Interviewer: What is the target, and where is its site?

Designer: It is peptide deformylase from Planctomycetota, an enzyme that removes the formyl group from newly made proteins. The site is a helical stretch near its C-terminus, plus a lysine on a strand.

Interviewer: The target sequence is: MIDLDKCRLTFWPEPVLLEKAQEVEKIDDNIRAFVDKMLDIMVESNGIGLAAPQANAGLRIFVVSLNADKEHARVFINPELKLSGEVTGMQEGCLSVPDINTKIERPSKAVISAANLEGERFTLDAEGLLAKCLQHENDHLNGKTIVERMSRMSKLRHKSQIDKLKADLISGQGSNG

The starting minibinder, 72 residues long, is: QFPPPDFVALRRTLRTARGLIDEMARRGEDTTEARREFKESLDEDRRAAIEAGLHGEEFEEFMRFLDELDAQ

Predicted structure:
């Protein structure tokens, strides 16, 4: 059971973002309420996607809304992703990796199967922005962010901000013990 | 998640990367690959500025900035 009071946007390199997420075994009202919280976080942050680790839960759930609103949001539970097509670059940012926007190379096509909130499985063929977004969100379920995906040159360009994010986590965990 | 490029911030990231490469050289590290990758990335930045419609004095200053980095 997810503690909804602990839902919040998480920031790289918090451990939940770097670990493999667990499958959802039962889609119940607690899961539905959690997904509603995810959508609130996404919309408040003006994002077009959010994965459960970004909402502080290590579960294989993500949401996508290319219009950045709850009405058009699509929910993906226990997704399975197959990739194809040419690898192309697209500028990506991440709500959990603030102040970094960088080009990420990804396959251009995706076929995803997942369960919806009713527990029904579906399949979706994606290209373009949607294909990139699905891969971005699915990466979070496997402990990967744009920090793990960016090139060596991108890491050099963003080293100051990457170091700041590491320092911010340590300060937030601050302990004299 | 997929915002347009921020060319002011980009200048800062370029200075950061160049500074780190220069530091590697001062430590005696081989920077041949890193410098090649850096120069190649400047071409991507030129294309991005053109595609984004950066204009006026900001465009000219940005292109000069890239040219200066490329010449080093």

How are the variants judged?

Designer: Each carries one change and is compared with the template, the best design so far. All structures and binding effects here come from computation, not measurement.

Interviewer: Is binding lost with L42D, in the binder's second helix?

Designer: Yes, predicted binding declines. Neither the start nor this variant can be placed reliably on the target, so contacts offer no explanation. Replacing a leucine with a charge may unsettle the helix.

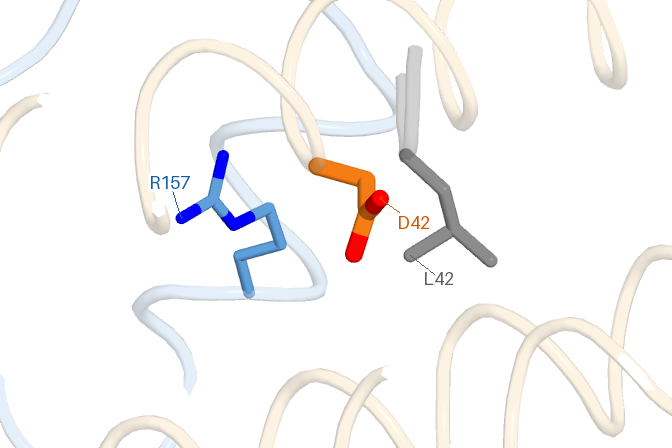
L42D near target R157, with the old side chain gray, the new one orange and target residues blue. The close-ups each come from a single predicted structure, whose polar contacts are dashed; the description keeps to bonds found in a majority of the models.

Interviewer: Evaluate the effect of L10D, in the first helix, on affinity.

Designer: Predicted affinity decreases. Again neither design has a dependable pose. Aspartate is poorer than leucine at forming helices and at being buried, so the cost may lie in the fold.

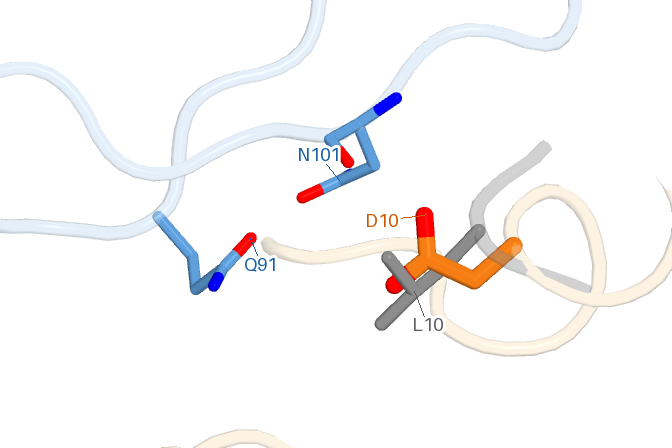
L10D with target Q91 and N101, the old binder laid onto the new pose.

Interviewer: What does A17Q, also in the first helix, do to the strength of the complex?

Designer: Nothing notable is predicted. The placement is uncertain with either residue, and the starting design remains the template.

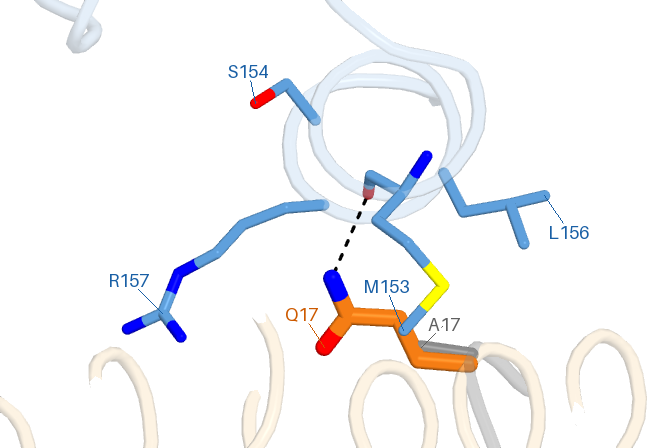
A17Q with target M153, S154, L156 and R157, the old binder laid onto the new pose.

Interviewer: Is binding lost with A34L, in the second helix?

Designer: No, the prediction is a gain. The binder now takes a defined position, with its L34 against target R152 and L156. Leucine probably reaches a nonpolar patch, formed by the target's leucine and the arginine's carbon chain, that alanine is too short to cover. A34L is carried forward.

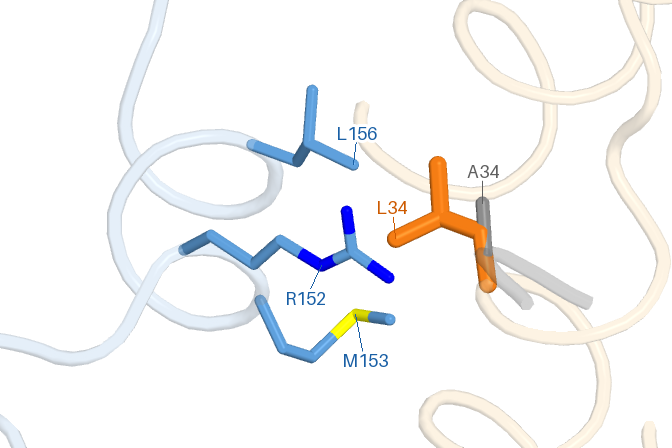
A34L with target R152, M153 and L156.

Interviewer: How does F2P, in the binder's opening loop, affect affinity?

Designer: Computed affinity falls sharply. In the template, F2 nestles among target I48, M90, E92, L129, K132 and C133, while with proline the binder has no clear placement. Losing the aromatic ring or constraining the backbone could be responsible.

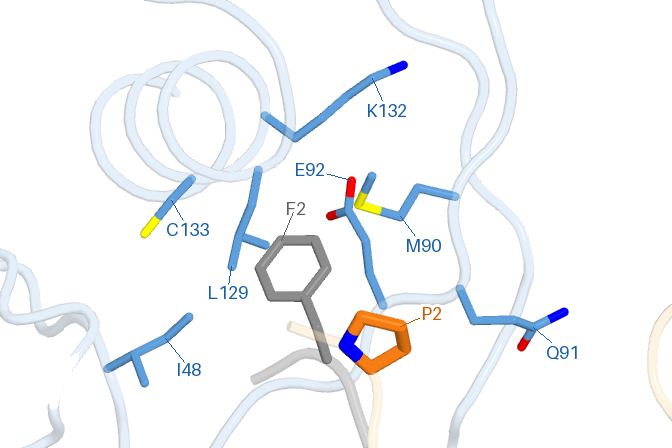
F2P with target I48, M90, E92, L129, K132 and C133, the variant laid onto the earlier design's pose.

Interviewer: What does L20F, in the first helix, do to the complex?

Designer: It weakens it greatly in the prediction. Binder L20 rests against target L156 and K159, and phenylalanine leaves the pose unresolved. A rigid ring seems to fit this spot less well than a branched aliphatic chain.

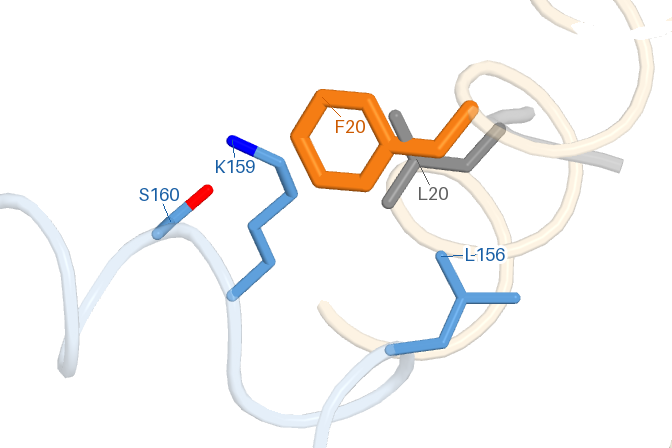
L20F with target L156, K159 and S160.

Interviewer: Does T16E, one turn earlier, cost any binding?

Designer: Yes, modelled binding declines. Binder T16 only grazes target L156, R157 and S160, whereas glutamate hydrogen-bonds to S160. Binder E37 and S41 also gain contact with target M153 and R157, respectively. However, binder Q1 loses its hydrogen bond to the target's N46 backbone and its packing against G93 and L95, which may outweigh those gains.

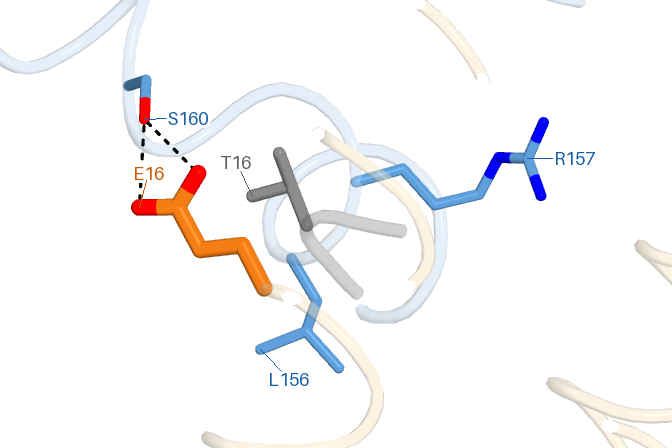
T16E with target L156, R157 and S160.

Interviewer: Evaluate the effect of Q1F, at the binder's N-terminus.

Designer: Expected affinity drops steeply. In the template, Q1 hydrogen-bonds to the backbone of target N46, lies against G47, G93 and L95, and pairs its own backbone with that of G93. The variant has no trustworthy pose, perhaps because phenylalanine is bulkier and lacks glutamine's hydrogen-bonding amide.

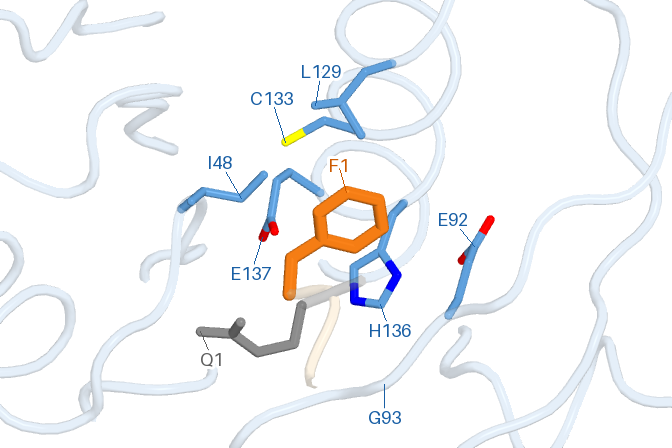
Q1F with target I48, E92, G93, L129, C133, H136 and E137.

Interviewer: What does L54S, in the loop after the second helix, do to the complex?

Designer: It is predicted to strengthen it. Neither residue keeps contact with the target, so the effect looks indirect. Binder T13 gains a hydrogen bond to target R157, and binder E37 settles against target R152 and M153. Meanwhile binder Q1 gives up its links to target N46 and G93. A closer fit to the target helix may more than compensate. L54S joins A34L in the template.

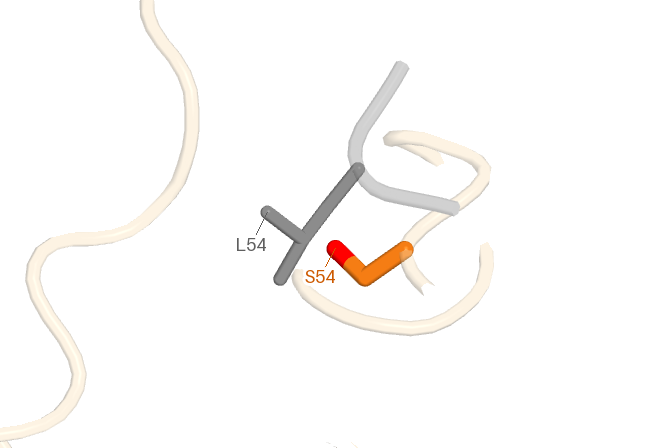
L54S, with no target residue close enough to be drawn.

Interviewer: Is binding lost with F2P on this template?

Designer: Yes, predicted binding declines severely, though here neither residue holds on to the target. The binder shifts. Its T13 loses the hydrogen bond to target R157, its L14 leaves that arginine, and its A17 leaves target L156. Instead, binder T13 meets target L156, binder A17 meets target M153, and binder E37 hydrogen-bonds to the target's R152 backbone. Lost ring contacts with the target therefore cannot explain both F2P results, and an effect on the binder's own shape seems likelier.

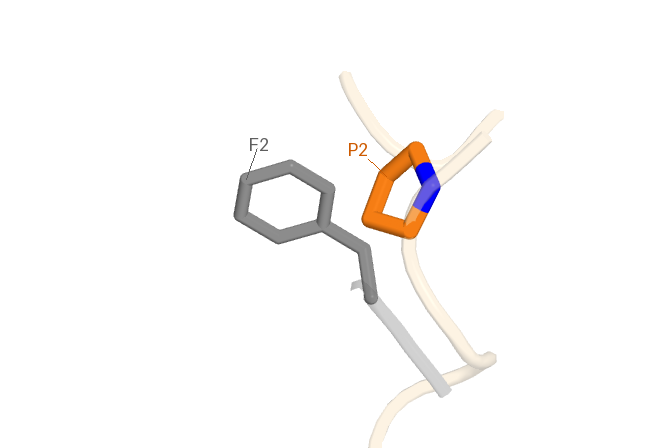
F2P, the old binder laid onto the new pose, with no target residue close enough to be drawn.

Interviewer: How does affinity respond to T16F?

Designer: It is computed to decrease greatly. Threonine's light touch on target L156, R157 and S160 gives way to a complex with no settled arrangement. This edge of the interface may not accommodate a large ring.

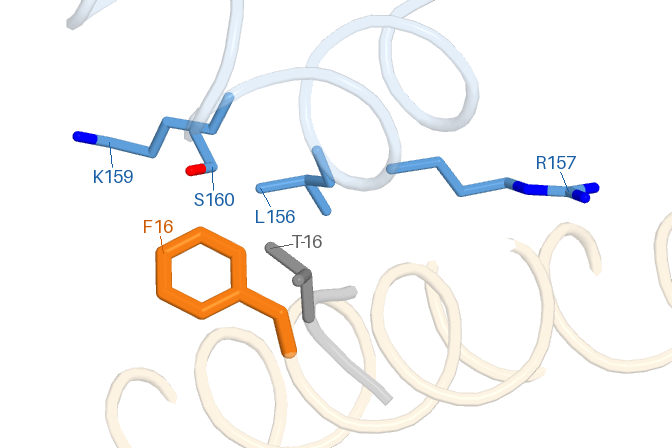
T16F with target L156, R157, K159 and S160.

Interviewer: What does L34Y do to the strength of the complex?

Designer: The modelled complex is much weaker. Leucine sits against target R152 and L156, while tyrosine, like alanine earlier, yields no reliable pose. Together, the three suggest a need for a medium-sized nonpolar side chain.

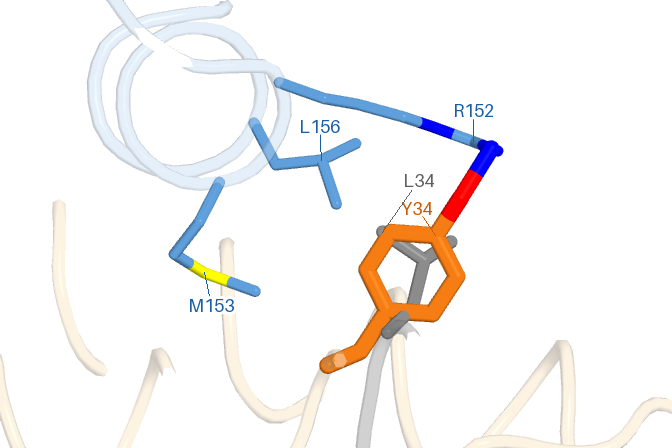
L34Y with target R152, M153 and L156.

Interviewer: Is binding lost with E33W, next door in the second helix?

Designer: Yes, a large loss is predicted. Binder E33 only brushes target R152. Tryptophan lies against that arginine, but binder E37 stops doing so. The ring may displace a more useful partner, and it also removes a negative charge near a positive one.

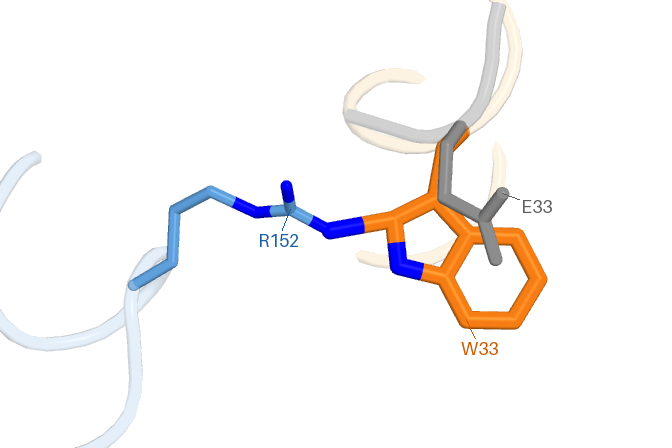
E33W with target R152.

Interviewer: Evaluate the effect of D45Y, farther along that helix.

Designer: Predicted affinity decreases sharply. Binder D45 forms a salt bridge with target R157, which neutral tyrosine cannot replace, and the pose becomes uncertain. That charge pair probably helps anchor the binder.

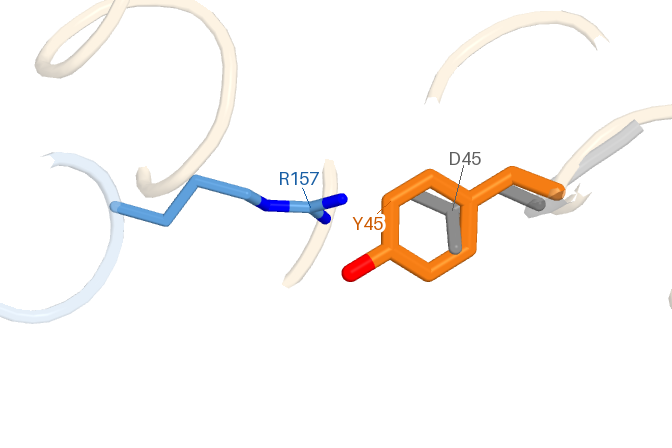
D45Y with target R157, the variant laid onto the earlier design's pose.

Interviewer: What does E58K, in the third helix, do to the complex?

Designer: It strengthens it, according to the prediction. Contacts don't explain this, since neither residue has a lasting one with the target. Lysine might ease repulsion among the binder's nearby glutamates, E57, E60 and E61. E58K enters the template.

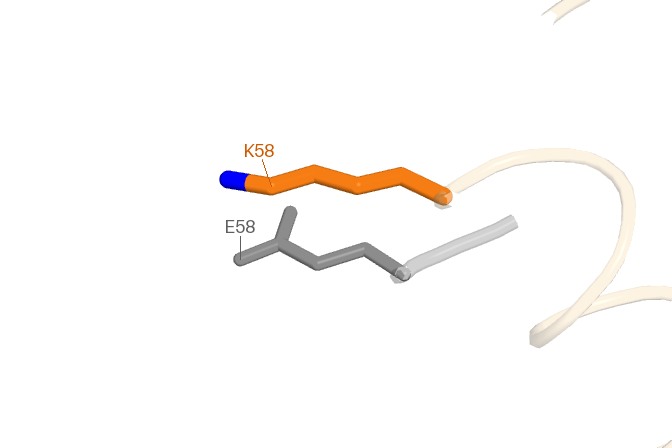
E58K, with no target residue close enough to be drawn.

Interviewer: Is binding lost with A17F?

Designer: Yes, expected binding falls a long way. The methyl group of binder A17 tucks against target L156 and R157, and with phenylalanine no clear pose remains. There is probably too little room for a ring.

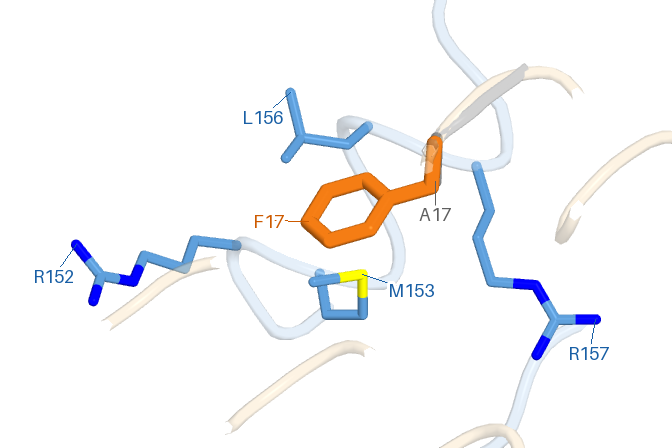
A17F with target R152, M153, L156 and R157, the variant laid onto the earlier design's pose.

Interviewer: How does A17W affect affinity?

Designer: Computed affinity is far lower. Alanine's close fit against target L156 and R157 again gives way to an uncertain placement, consistent with crowding. Glutamine made little difference here, but on a design that had no defined pose to lose.

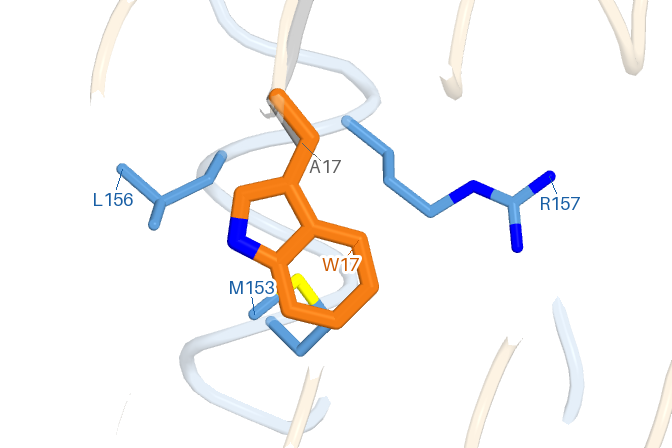
A17W with target M153, L156 and R157.

Interviewer: What does T16Y do to the strength of the complex?

Designer: It is predicted to weaken it greatly. Where threonine skims target L156, R157 and S160, tyrosine leans on S160. Elsewhere, binder L34 loses contact with target L156, and binder E37 no longer lies against target R152. As with glutamate, a larger residue here seems to gain a local contact at the expense of others.

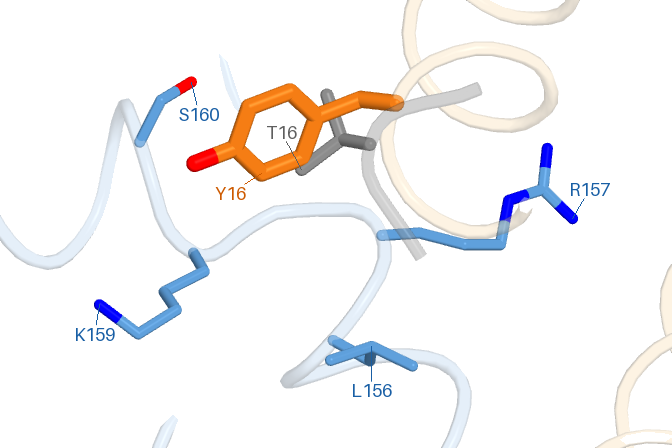
T16Y with target L156, R157, K159 and S160.

Interviewer: Which design is best overall?

Designer: The one carrying A34L, L54S and E58K. It is predicted to bind far better than the start, and its interface is modelled with confidence. Its sequence is: QFPPPDFVALRRTLRTARGLIDEMARRGEDTTELRREFKESLDEDRRAAIEAGSHGEKFEEFMRFLDELDAQ

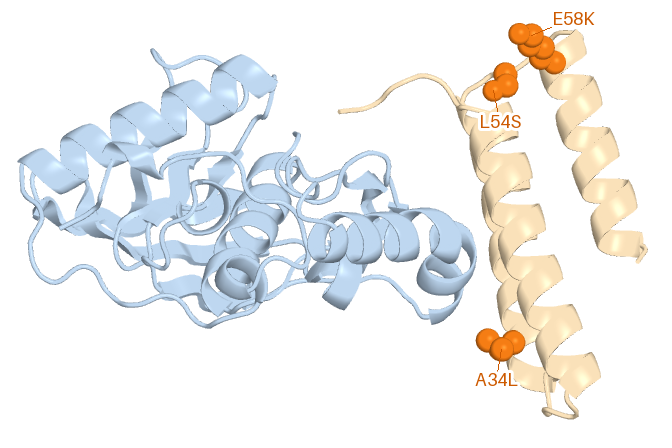
The whole final complex, with the target pale blue, the binder pale orange and the side chains that differ from the start as orange spheres.

Interviewer: What does this target want from a binder?

Designer: The predictions favor two helices that cover the target's M153 and L156 with nonpolar side chains. Binder A17, L20, I21 and L34 surround target L156, with L20 also reaching target K159, while binder F38 covers target M153. Size appears to matter, with alanine suiting position 17 and leucine suiting 20 and 34.

They also favor acidic and hydroxyl partners for the surrounding positive charges. Target R157 takes a salt bridge from binder D45, hydrogen bonds from T13 and S41, and packing from L14. Binder E37 pairs with target R152, and binder E44 with target K103. Of these binder positions only 45 is varied, so the other roles rest on the modelled structure.

Away from the interface, the predictions prefer serine at binder position 54 and lysine at 58. They argue against proline at 2, aspartate at 10 or 42, and glutamate at 16. Above all, they disfavor added bulk where the binder meets the target: every aromatic replacement tried at 1, 16, 17, 20, 33, 34 and 45 is predicted to bind far worse.